# Shaping a minibinder against a Nostoc DUF3850 protein

An isoleucine in a strand near the target's N-terminus lies at the heart of this site, where two of the binder's helices close over it. The target is a DUF3850 domain-containing protein from Nostoc sp., possibly just one domain of it, and the binder is a 93-residue miniprotein.

Target sequence: MITTTIHTLKTVEPYFSQVREKKKTFEIRRDDRYYKVGDILKLLKYDARQQKFSGDEVLAEVTHILDNYPALEYGYVVLSIKLLE

Starting binder sequence: GPDAEESEDDKKLNKLFAELHELLKNISGKDKKELVKLIENFFKKLKKVLKKKSKSDKIIVKKVLKRAASYLKEKHPDIAEVFEKFEKEFFKQ

Predicted starting complex, target first:
């Protein structure tokens, strides 16, 4: 039995649209949140130039975690994701 | 982290999800009447937290409750029946 945790994350373009369109099925993030398989990501569309959230969001479930991979910068993980409908 | 956005709404829901997990983890140590009361209290708290929550939060809650119901159906079918009754009533509102 796994506890589900919600993680809210800033997501800039073009990556936000790529995820919404199911072209990008993963997220690379610093593991400062203790991500677990089954956790929910709220991906909030963020405009870095205006420093504003647009109000657009995408919900995704973490389906797999790749950690301690040699090509990744230390402290980063790859999260496989599936959109919630 | 710099790419993370923490909200009070997330904290409240995550706390309730942790409470639900503890309830499910400790079923074997409690009788049915006690468990029914704990489940009822959980849904009362959830209703208060979700009163003005977004469509997204309701979608997430529905998924978490479905996972809990599936776990209960596998491990504690009689409790699952009770839980699903509260779940059904919860989403009527």

That isoleucine is the target's I6. The binder's N-terminal loop runs along target T8 and K10, helix 1 follows the target from I6 back to M1, and helix 3 crosses target I40, K42, L59 and E61. All structures and binding effects here come from a model, and none is an experimental finding.

Each trial makes two substitutions in the binder and is compared with the working design, the best so far.

## The binder's N-terminal loop and helix 1

Trial 1. What happens with A4M and S56Y?

Result: Predicted affinity decreases, and the starting design is kept. In the loop, A4 only grazes the target, whereas methionine rests against target T8, L9, K10 and F53 and makes a backbone hydrogen bond to R33. In helix 3, tyrosine touches target E57 and L59 but loses the serine's hydrogen bond to E57. That loss or the added bulk may outweigh the new packing.

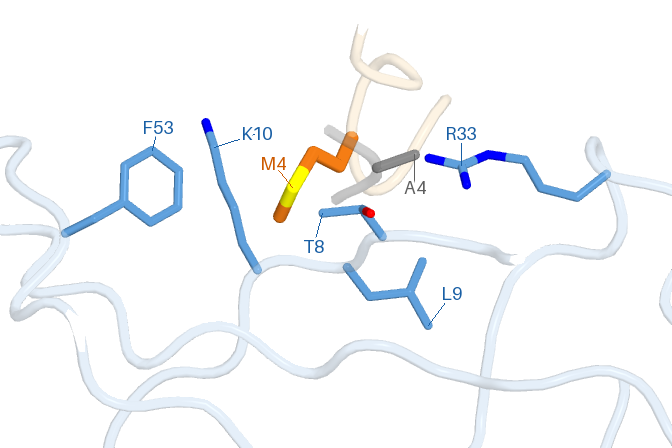
A4M beside target T8, L9, K10, R33 and F53, with the old side chain in gray, the new one in orange and target residues in blue. The close-ups each come from a single predicted structure, whose polar contacts are dashed; the text follows the consensus of the predictions, so the two can differ.

Trial 2. How does the design respond to D3P and F17W?

Result: It ranks far worse. D3 pairs its backbone with target K10 and forms a salt bridge with R29, while proline, lacking both a charge and an amide hydrogen, does neither. In helix 1, F17 lies against target I6, but tryptophan meets T4 instead. Binder I60 also leaves target K42. Either substitution could account for the drop.

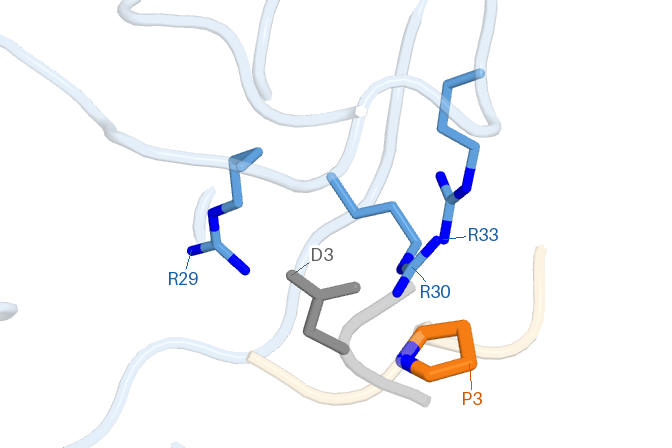
D3P with target R29, R30 and R33.

Trial 3. What follows from H21K and Y71Q?

Result: Predicted binding is weaker. H21 in helix 1 covers target M1, I2 and T3 and hydrogen-bonds to the M1 backbone, whereas lysine retains only T3. In helix 3, glutamine keeps the tyrosine's contact with target M1 and adds a hydrogen bond to the I2 backbone. Binder I60 again loses target K42, and the new bond appears not to cover these losses.

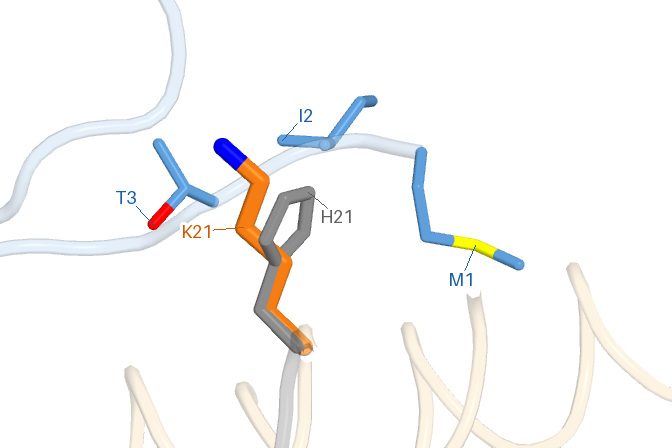
H21K with target M1, I2 and T3.

Trial 4. What do N14T and F17W do together?

Result: The pair is predicted to destabilize the complex greatly. N14 in helix 1 sits against target T5 and I6 and hydrogen-bonds to the I6 backbone, but the shorter threonine holds no lasting contact. Tryptophan only brushes target T4 and I6. Binder D3 also loses its pairing with target K10, and binder I60 its contact with K42. Both F17W variants fare very poorly, suggesting that the larger ring fits badly, although it is never tested alone.

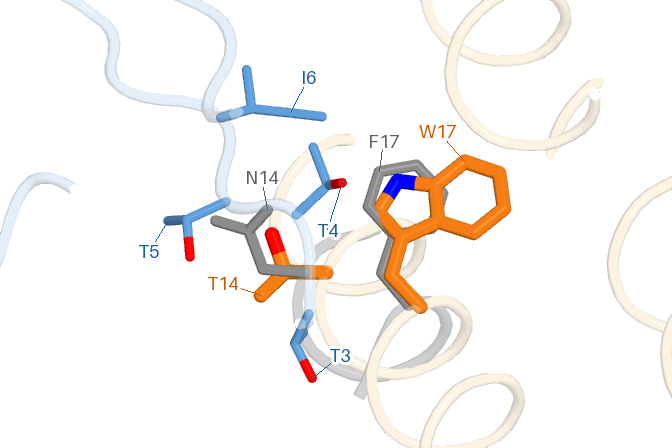
F17W and N14T with target T3, T4, T5 and I6.

Trial 5. Where do E5Y and Y71I leave the design?

Result: Its rank is about the same, so neither is adopted. Tyrosine keeps the backbone hydrogen bond from E5 to target T8 and the contact with F53, and adds packing on T8. Isoleucine touches target M1 as Y71 does, while binder H21 loses its bond to the M1 backbone. Both positions seem to accept another side chain that preserves their contacts.

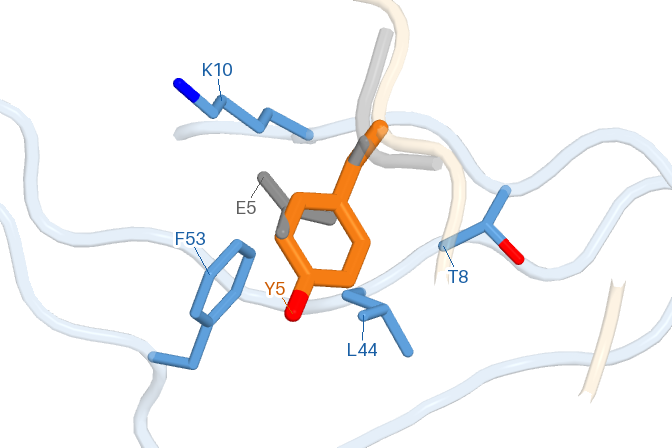
E5Y with target T8, K10, L44 and F53.

## The target's strands and the charges around them

Trial 6. What is the effect of the charge-preserving pair D10E and R67K?

Result: Predicted affinity decreases. D10 in helix 1 hydrogen-bonds to target T8 and forms a salt bridge with K42. The longer glutamate keeps T8 and touches I6, but its salt bridge moves to target R33. R67 in helix 3 lies against target G38, hydrogen-bonds to its backbone and to T4, and forms a salt bridge with E61. Lysine keeps only the salt bridge, probably because a single amine cannot span as many partners as a guanidinium group.

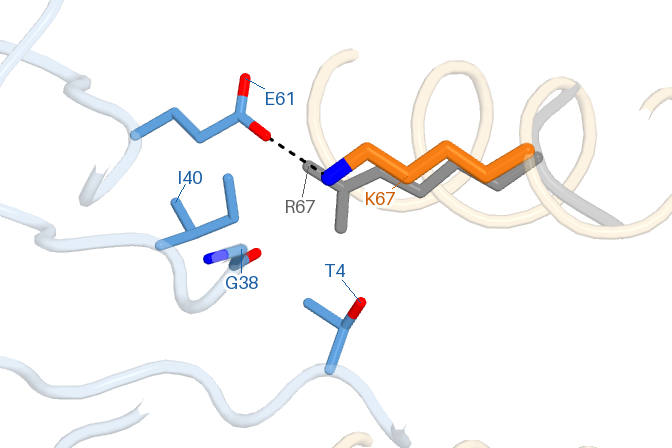
R67K with target T4, G38, I40 and E61.

Trial 7. How do A4E and F17L fare?

Result: The variant ranks worse. Glutamate turns the alanine's glancing contact into a salt bridge with target R33, but also approaches the like charge of target D32. Leucine still touches target I6, as F17 does. Elsewhere, binder D10 loses its hydrogen bond to target T8, and binder K53 comes near the positive target K42. Repulsion and loosened neighboring contacts may offset the new bridge.

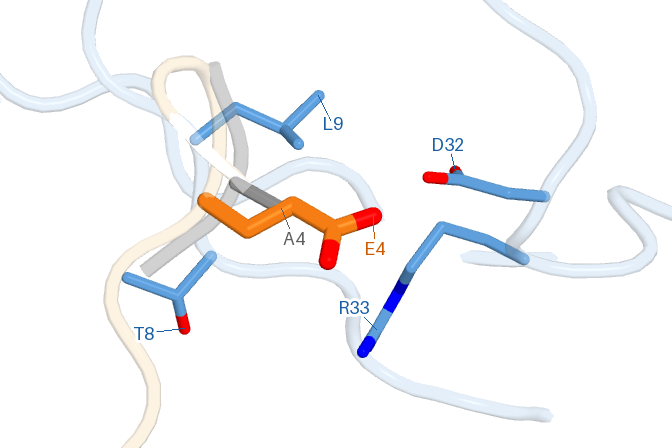
A4E with target T8, L9, D32 and R33.

Trial 8. What comes of S56N and I60F in helix 3?

Result: Predicted binding is much weaker. Asparagine preserves the serine's hydrogen bond to target E57 and its contact with L59. I60 nestles among target I6, I40, K42 and L59, and phenylalanine keeps all but K42. Binder I59 leaves target L59, and binder D3 and H21 lose their bonds to the target's backbone. Such scattered losses suggest that the ring shifts the whole binder, though S56N may contribute.

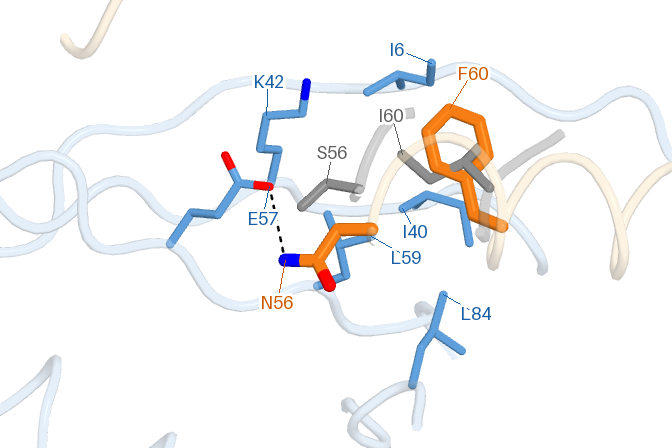
I60F and S56N with target I6, I40, K42, E57, L59 and L84.

Trial 9. What happens when D3Q accompanies H21N?

Result: These substitutions are predicted to destabilize the complex. Glutamine trades the aspartate's links to target K10 and R29 for a hydrogen bond to R33. Asparagine keeps only target T3 from the histidine's contacts, and binder L24 and Y71 both lose target M1. Binder P2 and A4 pick up contacts, but these apparently fail to make up for changes at both ends of the interface.

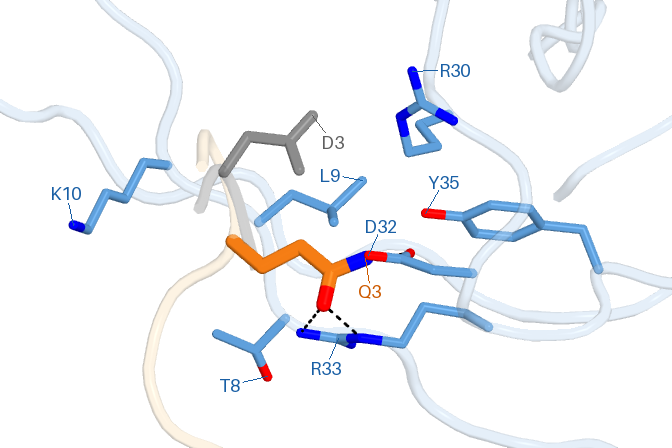
D3Q with target T8, L9, K10, R30, D32, R33 and Y35.

Trial 10. What do E5A and D57N do to the complex?

Result: The design ranks far worse. In the working design, E5 lies against target F53 and pairs with the T8 backbone, while D57 in helix 3 forms a salt bridge with target K42. The variant cannot be placed reliably, so its contacts are unknown. Alanine offers little packing surface and asparagine has no charge, but both explanations remain inferences.

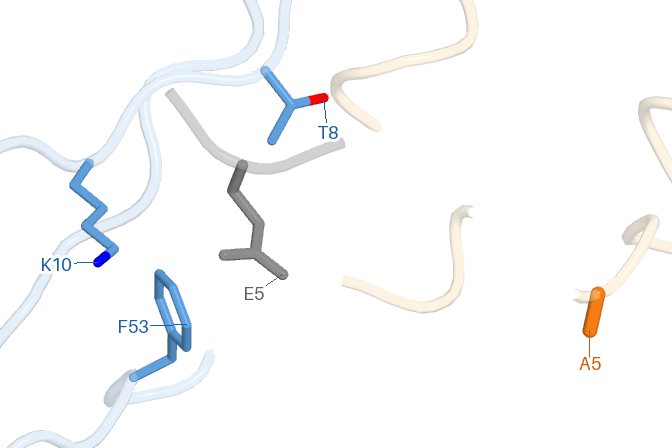
E5A laid onto the working design's pose, with target T8, K10 and F53.

## Around the target's E61 and F53

Trial 11. What changes with D3N and K63H?

Result: Predicted affinity is essentially unchanged, and the working design stays. Asparagine gives up target K10 and R29 but touches L9 and R33 and hydrogen-bonds to D32. In helix 3, K63 touches target I40 and L84 and forms a salt bridge with E61. Histidine keeps L84 and makes a hydrogen bond to E61 instead. Both exchanges may be harmless, or their effects may cancel.

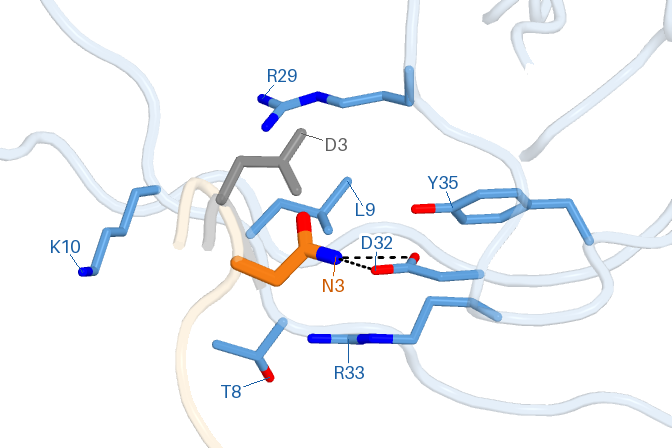
D3N with target T8, L9, K10, R29, D32, R33 and Y35.

Trial 12. How does the binder take L24S and R67V?

Result: Predicted binding is weaker. Serine in helix 1 still touches target M1, as the leucine does, and binder L20 and A68 join it there. Valine, short and nonpolar, keeps none of the arginine's links to target T4, G38 and E61. Losing that polar network is the likelier cause.

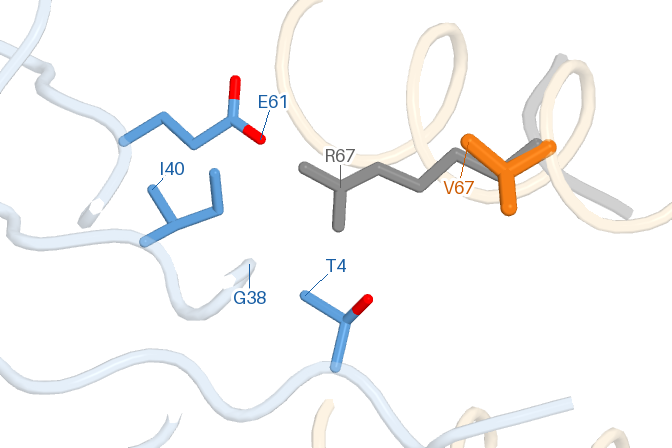
R67V with target T4, G38, I40 and E61.

Trial 13. What is the outcome of E5R with R67T?

Result: Predicted affinity decreases sharply. Arginine at position 5 loses the backbone bond to target T8 and only skims T8 and F53, perhaps repelled by nearby target K10. Binder D3 loses its pairing with K10 as well. Threonine gives up the R67 network and merely grazes target M1. Disturbing the loop and helix 3 at once may explain the size of the drop.

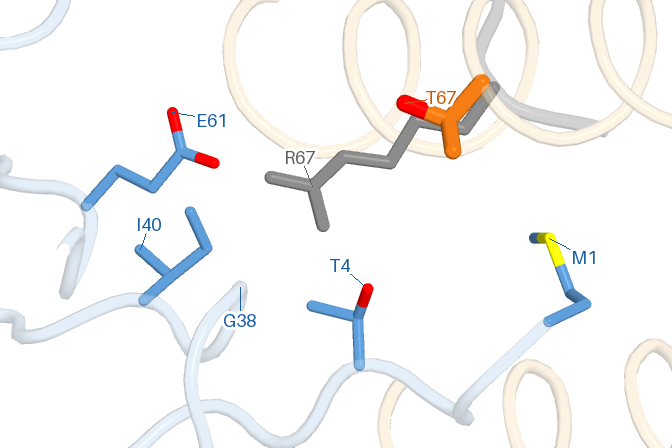
R67T with target M1, T4, G38, I40 and E61.

Trial 14. What do E5M and D9I bring?

Result: The pair is predicted to stabilize the complex, and the variant becomes the working design. Methionine keeps the backbone bond to target T8 and the contact with F53, and adds packing on T8 and K10. Its flexible, nonpolar chain plausibly suits this patch. In helix 1, D9 has no persistent contact and isoleucine only brushes target K42. The contacts point toward E5M, but D9I could also help, for example by favoring the helix.

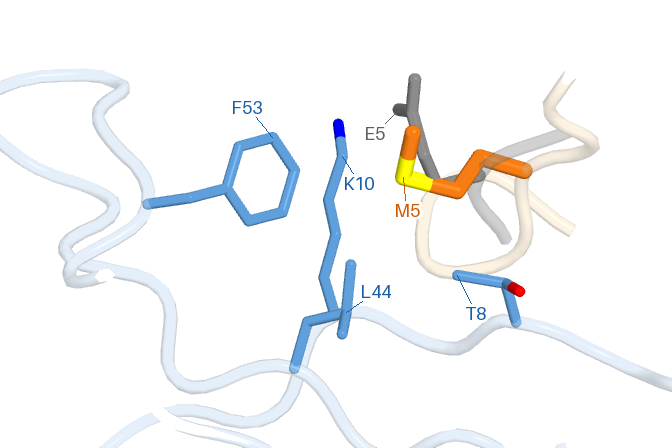
E5M with target T8, K10, L44 and F53.

Trial 15. How do H21G and K63H perform on this background?

Result: The design ranks better, and both substitutions are carried forward. H21, which in the working design touches only target I2 and T3, gives way to a glycine that hardly meets either. H63 again replaces a salt bridge to target E61 with a hydrogen bond and keeps L84, while binder F17 gains target T4. The contacts do not clearly explain the gain. Removing the side chain at 21 might let helix 1 settle in a way that lysine and asparagine do not, but neither substitution is isolated.

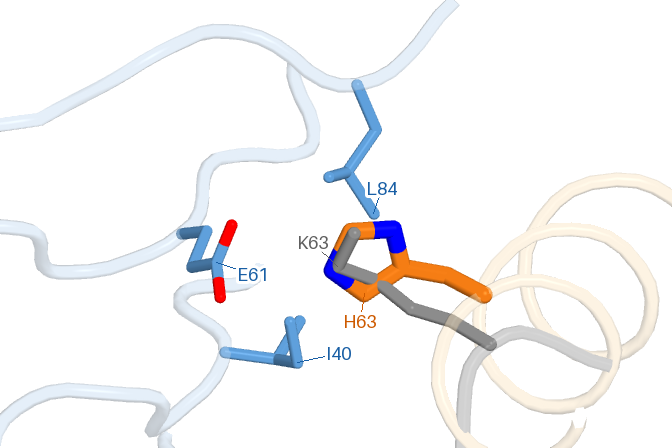
K63H with target I40, E61 and L84.

## The rim of the interface

Trial 16. What follows from G1S and K25R?

Result: Predicted binding is about as strong as before, so neither is kept. Serine retains the glycine's backbone hydrogen bond to target D32 and adds contact with R30. In helix 1, K25 only grazes target I2, whereas arginine hydrogen-bonds to T3. These peripheral contacts may be too exposed to water to add much.

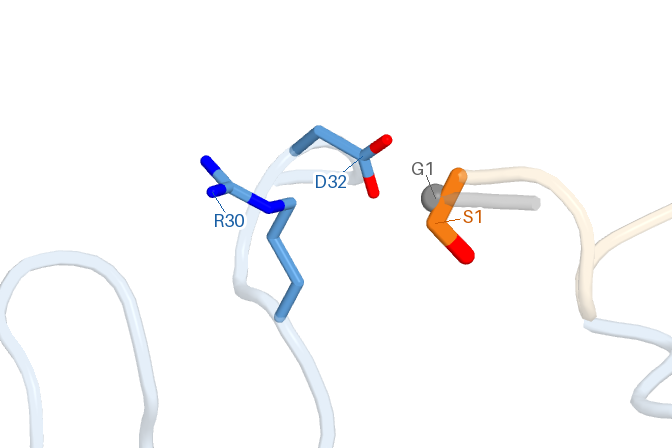
G1S with target R30 and D32.

Trial 17. What happens with S7A and S28P?

Result: The variant ranks worse and is set aside. Alanine loses the faint touch between the loop's S7 and target K42, and position 28 in helix 1 has no stable target contact as either residue. Binder Y71 loses target I2. These small changes explain little, though proline may distort the end of the helix.

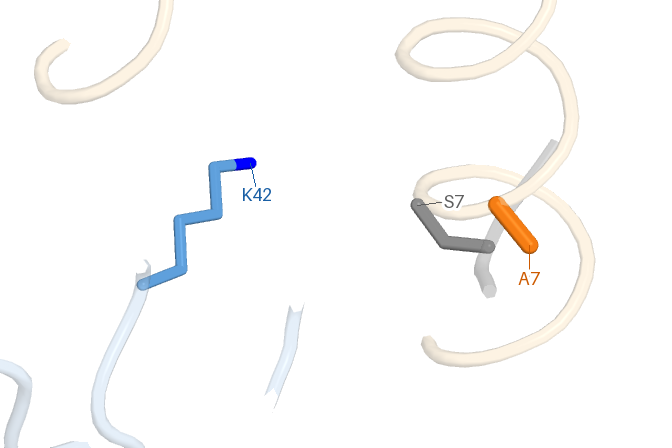
S7A with target K42.

## The complex as a whole

The best design comes from trial 15 and carries E5M, D9I, H21G and K63H. It ranks better than the start, and its interface is predicted with confidence.

Final binder sequence: GPDAMESEIDKKLNKLFAELGELLKNISGKDKKELVKLIENFFKKLKKVLKKKSKSDKIIVKHVLKRAASYLKEKHPDIAEVFEKFEKEFFKQ

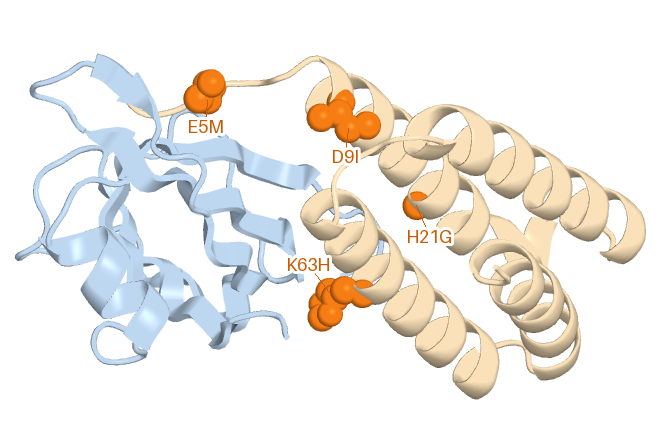
The whole final complex, with the target in pale blue, the binder in pale orange and side chains that differ from the start as orange spheres.

## What this target wants

The predictions favor a closely fitted nonpolar core, with binder L13, F17 and I60 around target I6, and I60 also reaching I40, K42 and L59. Variants with larger rings at 17 or 60 rank far worse, although each carries a second substitution.

Around that core, they favor polar side chains of the right reach: N14 for the target's I6 backbone, D10 and D57 for target K42, S56 for target E57, and R67 for target T4, G38 and E61. Every variant replacing R67 ranks worse, even the one with lysine.

In the loop, the predictions favor backbone pairing with target T8 and K10, and a sizeable uncharged side chain at position 5 against target F53, with methionine in the best design. Glycine at 21 and histidine at 63 are favored as a pair. The changes to be wary of are proline at 3 or 28, larger side chains at 4, alanine or arginine at 5, and any that gain rim contacts at the expense of the central hydrogen bonds and salt bridges.